The target is the molybdenum transporter from Clostridium.

Target sequence: MNVNWRIYLKEDNIKVFGKGPKMLLLKIDELGSIRKAAISMKLSYTKAWNMILNLEKGTGIKVLEKQIGGKNGGGSILTEEVRILIKKFDELEIEVGECITELFNKKFKE

Starting nanobody, numbered sequentially along its chain: QVQLVESGGGLVQPGRSLRLSCAASGYSIEFDVMAWYRQAPGKQRELVASITYDGSTRYADSVKGRFTISRDNGKNTVYLQMNSLKPEDTAVYYCNVKGSEYWGQGTQVTVSS

Modelled complex:
């Protein structure tokens, strides 16, 4: 018998971050394009954009910045602020998992 | 279908080394936190090591300095290098994608003189 869990972050009853948004952001950073990332993850562009807007609204941090290329050119990359958020989320995931495993083992001994 | 397959376990003498592999199929582990757990007979499953998508690692105190977790996203694989093995390292070792239901079936490691 195992235990599974999911962690997501909320602000004012709106989900602002979790495993899904993390994967979208990292795919944007890899591909340089929200549209390409959304296609690769089988998300509509609107849904992908709303994930980014919810994160910015809920945290007040800027998520993406433009790389070189003028008005309409260049790609999108992650800001340092959101890279720090992703790192904190991964650390939280690890530490929560350690606690959940310990408590599960105590409550559901075999 | 998502599958994690551990390999590389076996019977070894104390002080020797083994390298475990966890190959994922049907799922890309590129952005995940990956972990190794172990369970000895009659004992509870415990965390051994974790690795973030960008390569930061964490270890249980009992294996720190002896075990090294690593990943190769190009091969969709996570490794556990186990050096200076002790009898208390005897267990079934499991690979896990953190925050998901994906677990491997396990590989047996036995350390005995």

All structures and binding outcomes here were predicted by computation, and none was measured.

## Design 1: Gly99→Lys

We began with Gly99→Lys in the binder's CDR3, which ranked far lower than its parent, the starting nanobody. The glycine had brushed the target's Trp5, Arg6, Lys19 and Glu93. With lysine, the binder could not be placed reliably, so we can only suspect that a long side chain did not fit.

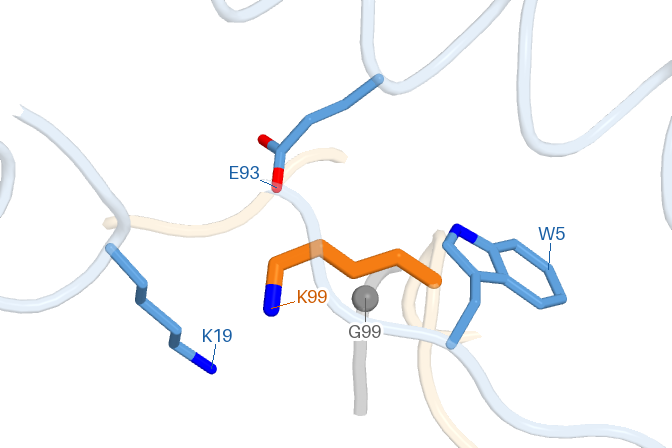
Gly99→Lys, with the old side chain in gray, the new in orange, and target residues Trp5, Lys19 and Glu93 in blue. Throughout, dashed lines are the polar contacts of just the one model drawn; the description keeps to bonds found in a majority of the models.

## Design 2: Tyr53→Gln

In CDR2, Tyr53→Gln was predicted to impair binding. The tyrosine had rested against the target's Leu26 and Ile86, whereas glutamine kept only Leu26. An aromatic ring probably covered this hydrophobic pair better than a polar amide could.

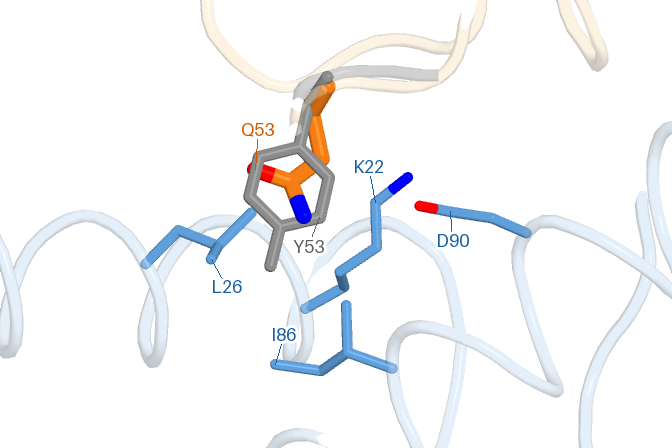
Tyr53→Gln beside target Lys22, Leu26, Ile86 and Asp90.

## Design 3: Lys98→Pro

Lys98→Pro, in CDR3, outperformed the parent in silico and was carried forward. Proline preserved the backbone hydrogen bond to target Lys19 and added contact with target Glu93. Elsewhere, binder Tyr37 met target Thr101, while binder Arg58 lost its salt bridge to target Glu98. Proline may have stiffened the loop, or helped by removing a positive charge near Lys19.

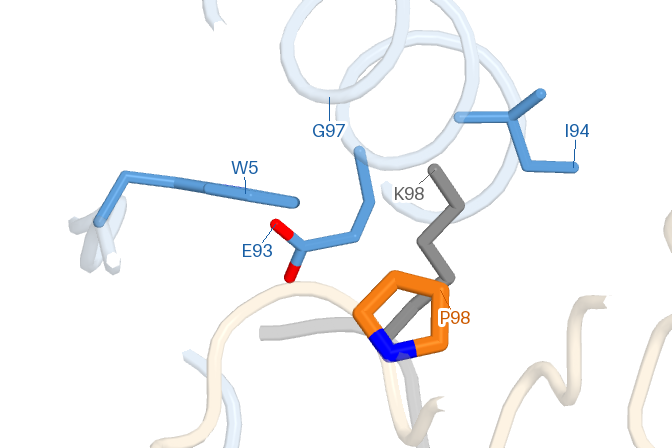
Lys98→Pro with target Trp5, Glu93, Ile94 and Gly97.

## Design 4: Arg58→Lys

On this new parent, the CDR2 change Arg58→Lys was predicted to be neutral and was not kept. Arginine's salt bridge to target Glu95 gave way to glancing contact with that residue and target Ile94, suggesting that the bridge contributed little.

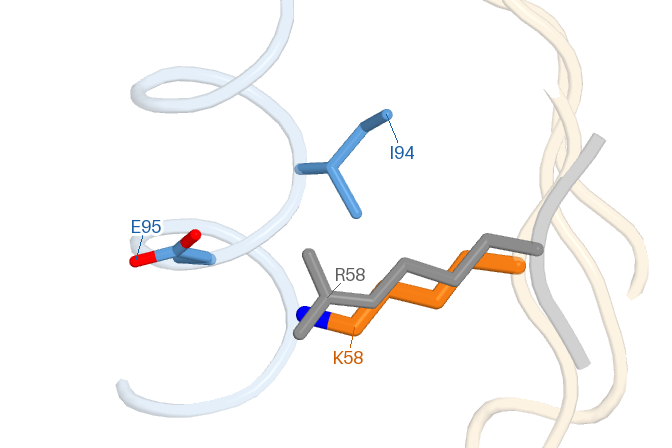
Arg58→Lys near target Ile94 and Glu95.

## Design 5: Ser50→Val

Ser50→Val, also in CDR2, ranked level with the parent, which stayed in place. Both side chains lay against target Ile94. Hydrogen bonds shifted elsewhere, appearing at the target's Asn2 and Trp5 and disappearing at its Asn4 and Lys19. A small hydrophobic group seemed tolerated but offered no advantage.

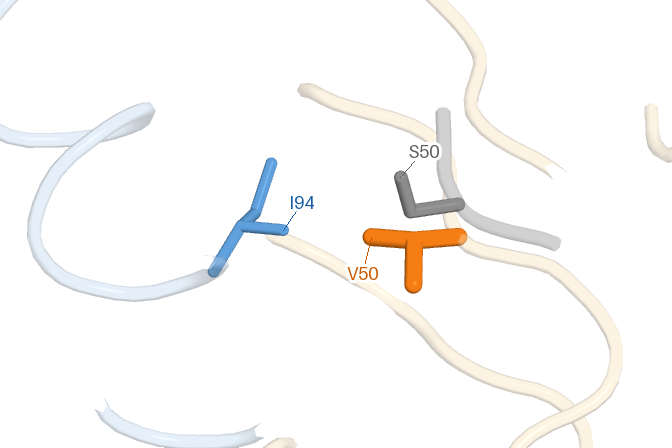
Ser50→Val next to target Ile94.

## Design 6: Phe31→Val

In CDR1, Phe31→Val made a much poorer predicted binder. Phenylalanine had lain against the target's Leu26 and Lys27, its backbone hydrogen-bonded to Lys22. Valine reached target Met23, Leu26 and Lys27 but lost that bond. Touching the same neighbors was apparently no substitute for covering them with a broad ring.

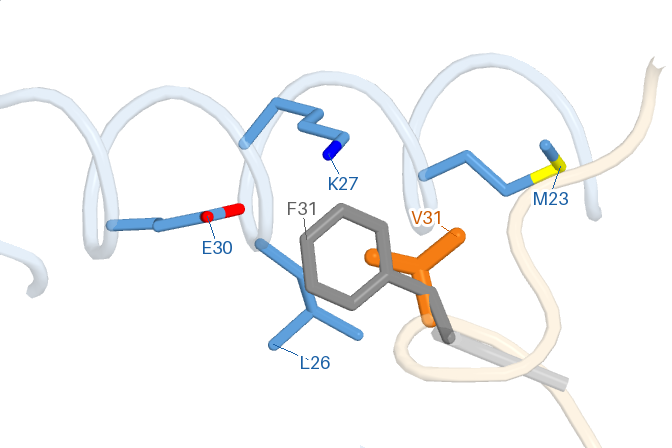
Phe31→Val among target Met23, Leu26, Lys27 and Glu30.

## Design 7: Gly99→Leu

Back in CDR3, Gly99→Leu was predicted to be strongly deleterious. Where glycine had made only faint contacts, leucine engaged the target's Ile7, Phe89 and Glu93, with a backbone hydrogen bond to the last. However, binder Pro98 lost its bond to target Lys19. Taken with the lysine result, this suggested that the loop needed glycine's small size or backbone freedom.

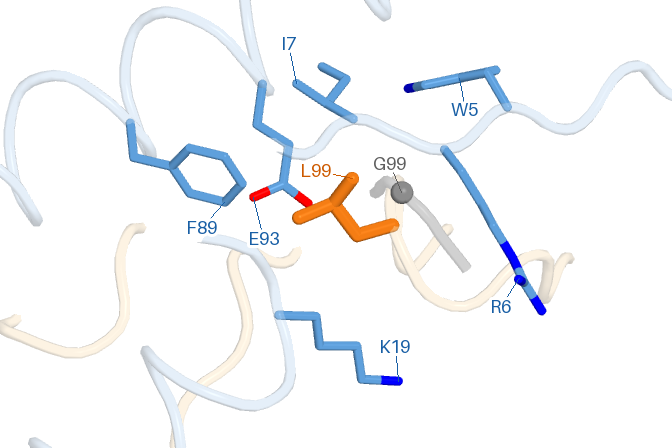
Gly99→Leu with target Trp5, Arg6, Ile7, Lys19, Phe89 and Glu93.

## Design 8: Ser50→Tyr

Ser50→Tyr underperformed in silico by a wide margin. Like serine, tyrosine contacted target Ile94, but binder Tyr37, Arg45 and Arg58 lost their respective interactions with target Thr101, Asn105 and Glu95. Since valine had been tolerated, the likely problem was bulk that shifted the binder along this helix.

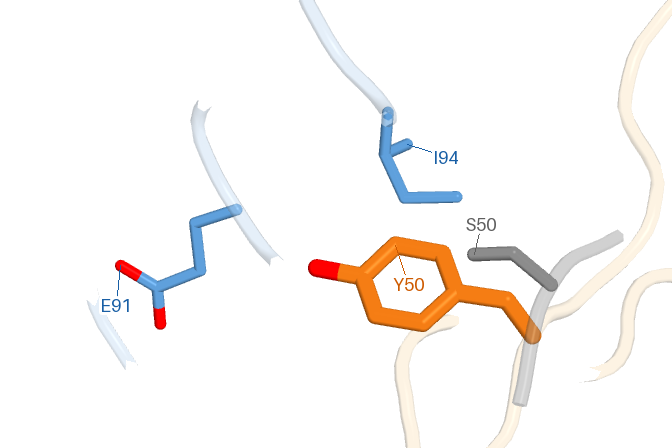
Ser50→Tyr beside target Glu91 and Ile94.

## Design 9: Ser100→Gly

The CDR3 change Ser100→Gly left the ranking essentially unchanged and was not adopted. Serine had grazed the target's Asn4 and Trp5, and glycine grazed those and Lys19. The serine hydroxyl appeared dispensable.

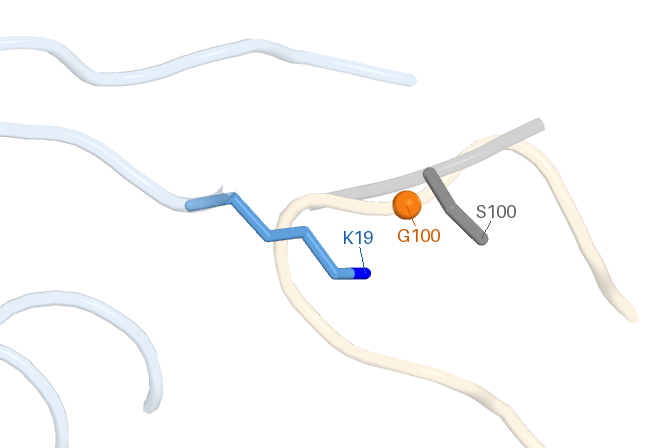
Ser100→Gly near target Lys19.

## Design 10: Phe31→Gly

With Phe31→Gly, the design ranked far lower. The backbone hydrogen bond to target Lys22 survived, but the packing against target Leu26 and Lys27 vanished. Valine had kept contacts and glycine had kept the bond, yet both fell sharply, pointing to the missing ring as the common cause.

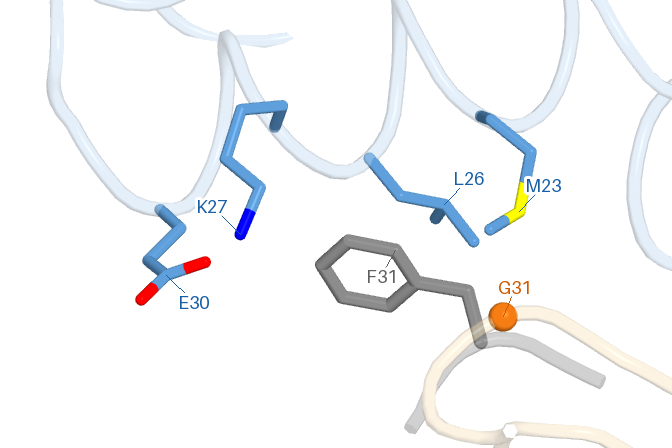
Phe31→Gly with target Met23, Leu26, Lys27 and Glu30.

## Design 11: Tyr53→Asn

Tyr53→Asn gave a poorer predicted binder. Asparagine exchanged the ring's contacts with target Leu26 and Ile86 for a hydrogen bond to target Asp90. As with glutamine, an amide seemed unable to make up for lost hydrophobic coverage.

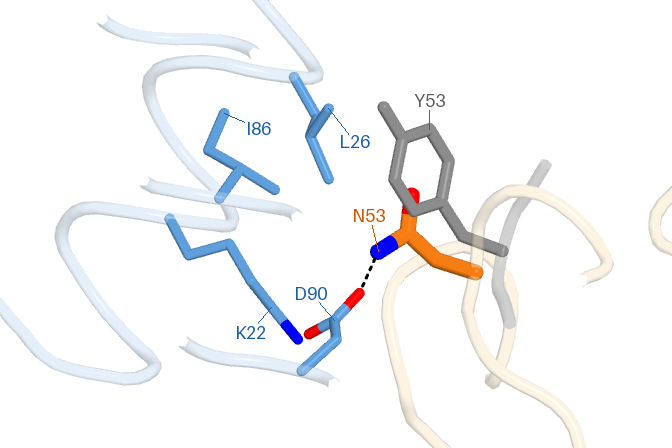
Tyr53→Asn among target Lys22, Leu26, Ile86 and Asp90.

## Design 12: Glu30→Asp

Glu30→Asp, in the binder's CDR1, was predicted to be deleterious. Glutamate had formed a salt bridge with target Lys27, despite lying near the target's own Glu30. Aspartate made no lasting contact, presumably because it carried the same charge on too short a chain.

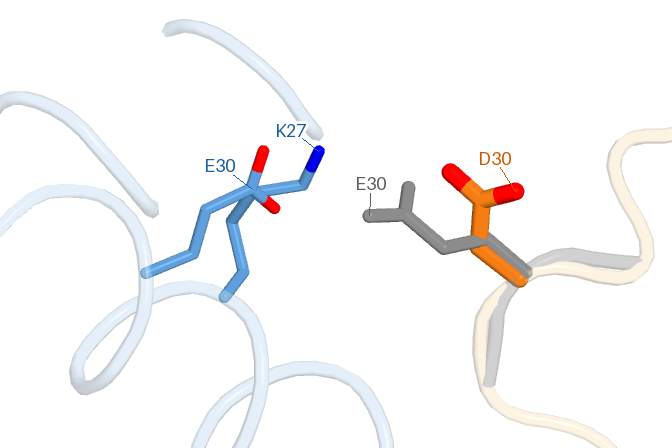
Binder Glu30→Asp near target Lys27 and Glu30.

## Design 13: Ser100→Tyr

Ser100→Tyr ranked lower than the parent. In place of serine's light contact with target Asn4 and Trp5, the ring leaned on target Lys19. It may have crowded a lysine that binder Asp32 and Pro98 already engaged.

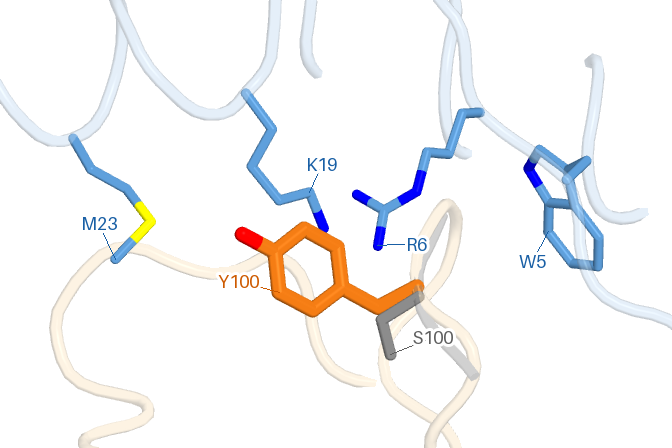
Ser100→Tyr with target Trp5, Arg6, Lys19 and Met23.

## Design 14: Thr57→Ala

Thr57→Ala, in CDR2, was predicted to improve binding, and this design became the parent. Neither residue touched the target consistently, so direct contacts did not explain the result. Elsewhere, binder Val33 gained contact with target Glu93, and binder Tyr37 and Gln44 gained hydrogen bonds to target Thr101 and the Phe108 backbone, respectively. Polar links to the target's Asn4, Lys19 and Glu95 were lost. The binder may have settled slightly differently.

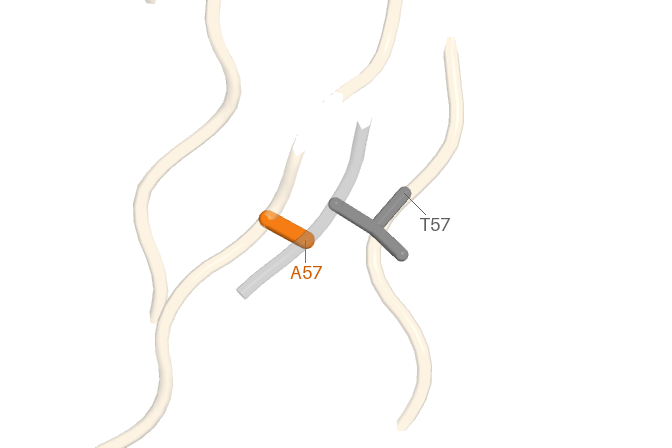
Thr57→Ala, with no target residue close enough to draw.

## Design 15: Glu30→Arg

Against the parent carrying Pro98 and Ala57, Glu30→Arg underperformed in silico. Reversing the charge replaced a salt bridge to target Lys27 with one to target Glu30, while binder Phe31 lost contact with target Met23. Like aspartate, arginine gave up Lys27, which may have been the more useful partner.

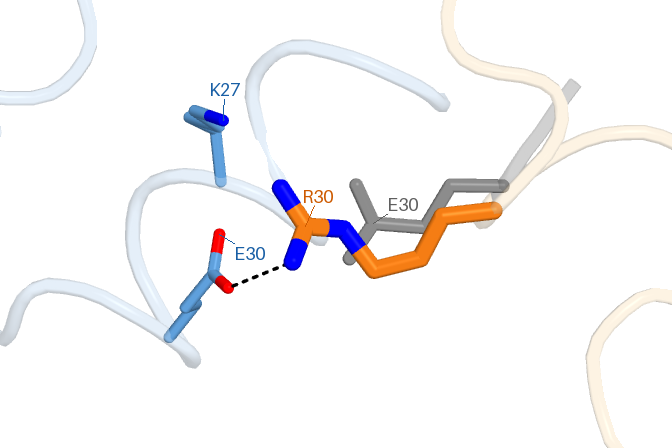
Binder Glu30→Arg beside target Lys27 and Glu30.

## Design 16: Asp32→Leu

Also in CDR1, Asp32→Leu was predicted to impair binding. Aspartate's salt bridge to target Lys19 became nonpolar contact with that lysine and target Met23. Pairing the lysine's charge probably mattered more than adding hydrophobic surface.

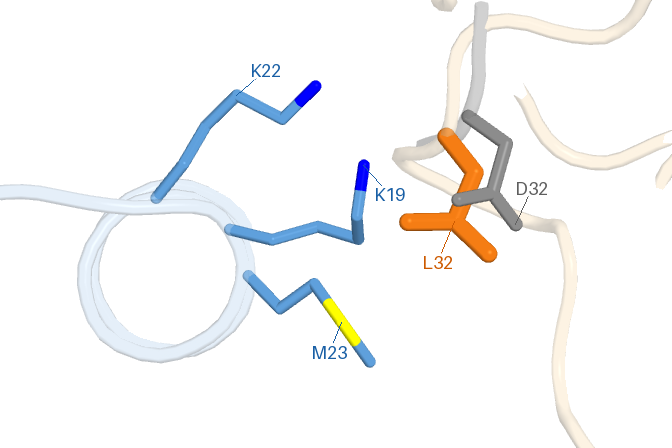
Asp32→Leu with target Lys19, Lys22 and Met23.

## Design 17: Ser100→Arg

Ser100→Arg produced a poorer predicted binder. Serine had only skimmed target Asn4, whereas arginine pressed against target Lys19, bringing two positive charges together. Repulsion may have contributed, although the tyrosine result suggested that bulk alone was unwelcome.

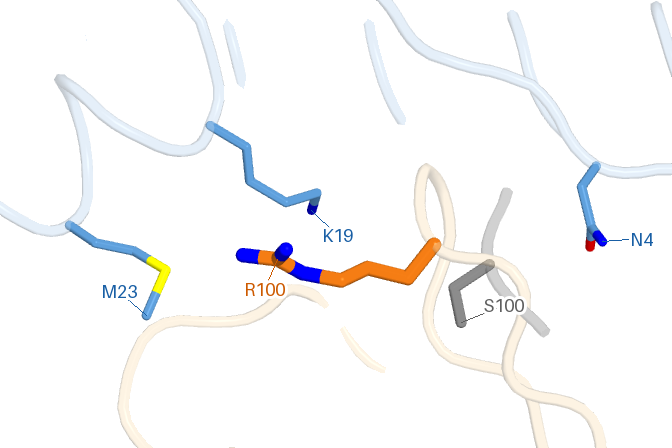
Ser100→Arg near target Asn4, Lys19 and Met23.

## What the predictions favor

The best design carried Thr57→Ala/Lys98→Pro. It ranked far higher than the starting nanobody, and its interface was modelled with confidence.

Final sequence: QVQLVESGGGLVQPGRSLRLSCAASGYSIEFDVMAWYRQAPGKQRELVASITYDGSARYADSVKGRFTISRDNGKNTVYLQMNSLKPEDTAVYYCNVPGSEYWGQGTQVTVSS

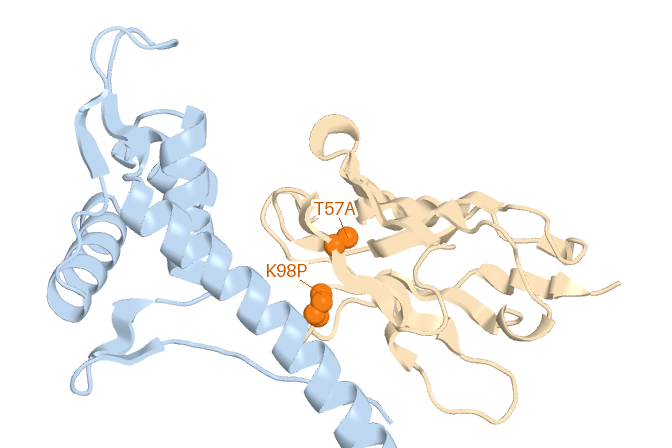
The final complex, with the target in pale blue, the binder in pale orange and the Thr57→Ala/Lys98→Pro side chains as orange spheres.

So what did this target want from a binder? The predictions favored two aromatic anchors: binder Phe31 against target Met23, Leu26 and Lys27, and binder Tyr53 against target Leu26 and Ile86. They also favored acidic partners for the target's lysines, with binder Glu30 reaching Lys27 and binder Asp32 pairing with Lys19.

In the binder's CDR3, they favored proline at 98, a small residue at 100, and glycine at 99, whose backbone bonded to that of target Trp5 in the final model. In CDR2, position 50 accepted serine or valine, 58 accepted arginine or lysine, and alanine was preferred to threonine at 57. Binder Val33, Tyr37, Gln44, Arg45, Leu47 and Thr52 lined the target from Asp90 to Phe108, but were never varied.

The changes to avoid, on these predictions, were shrinking the aromatic anchors, breaking the salt bridges to the two lysines, and adding large side chains at binder positions 50, 99 or 100, even where they made new contacts.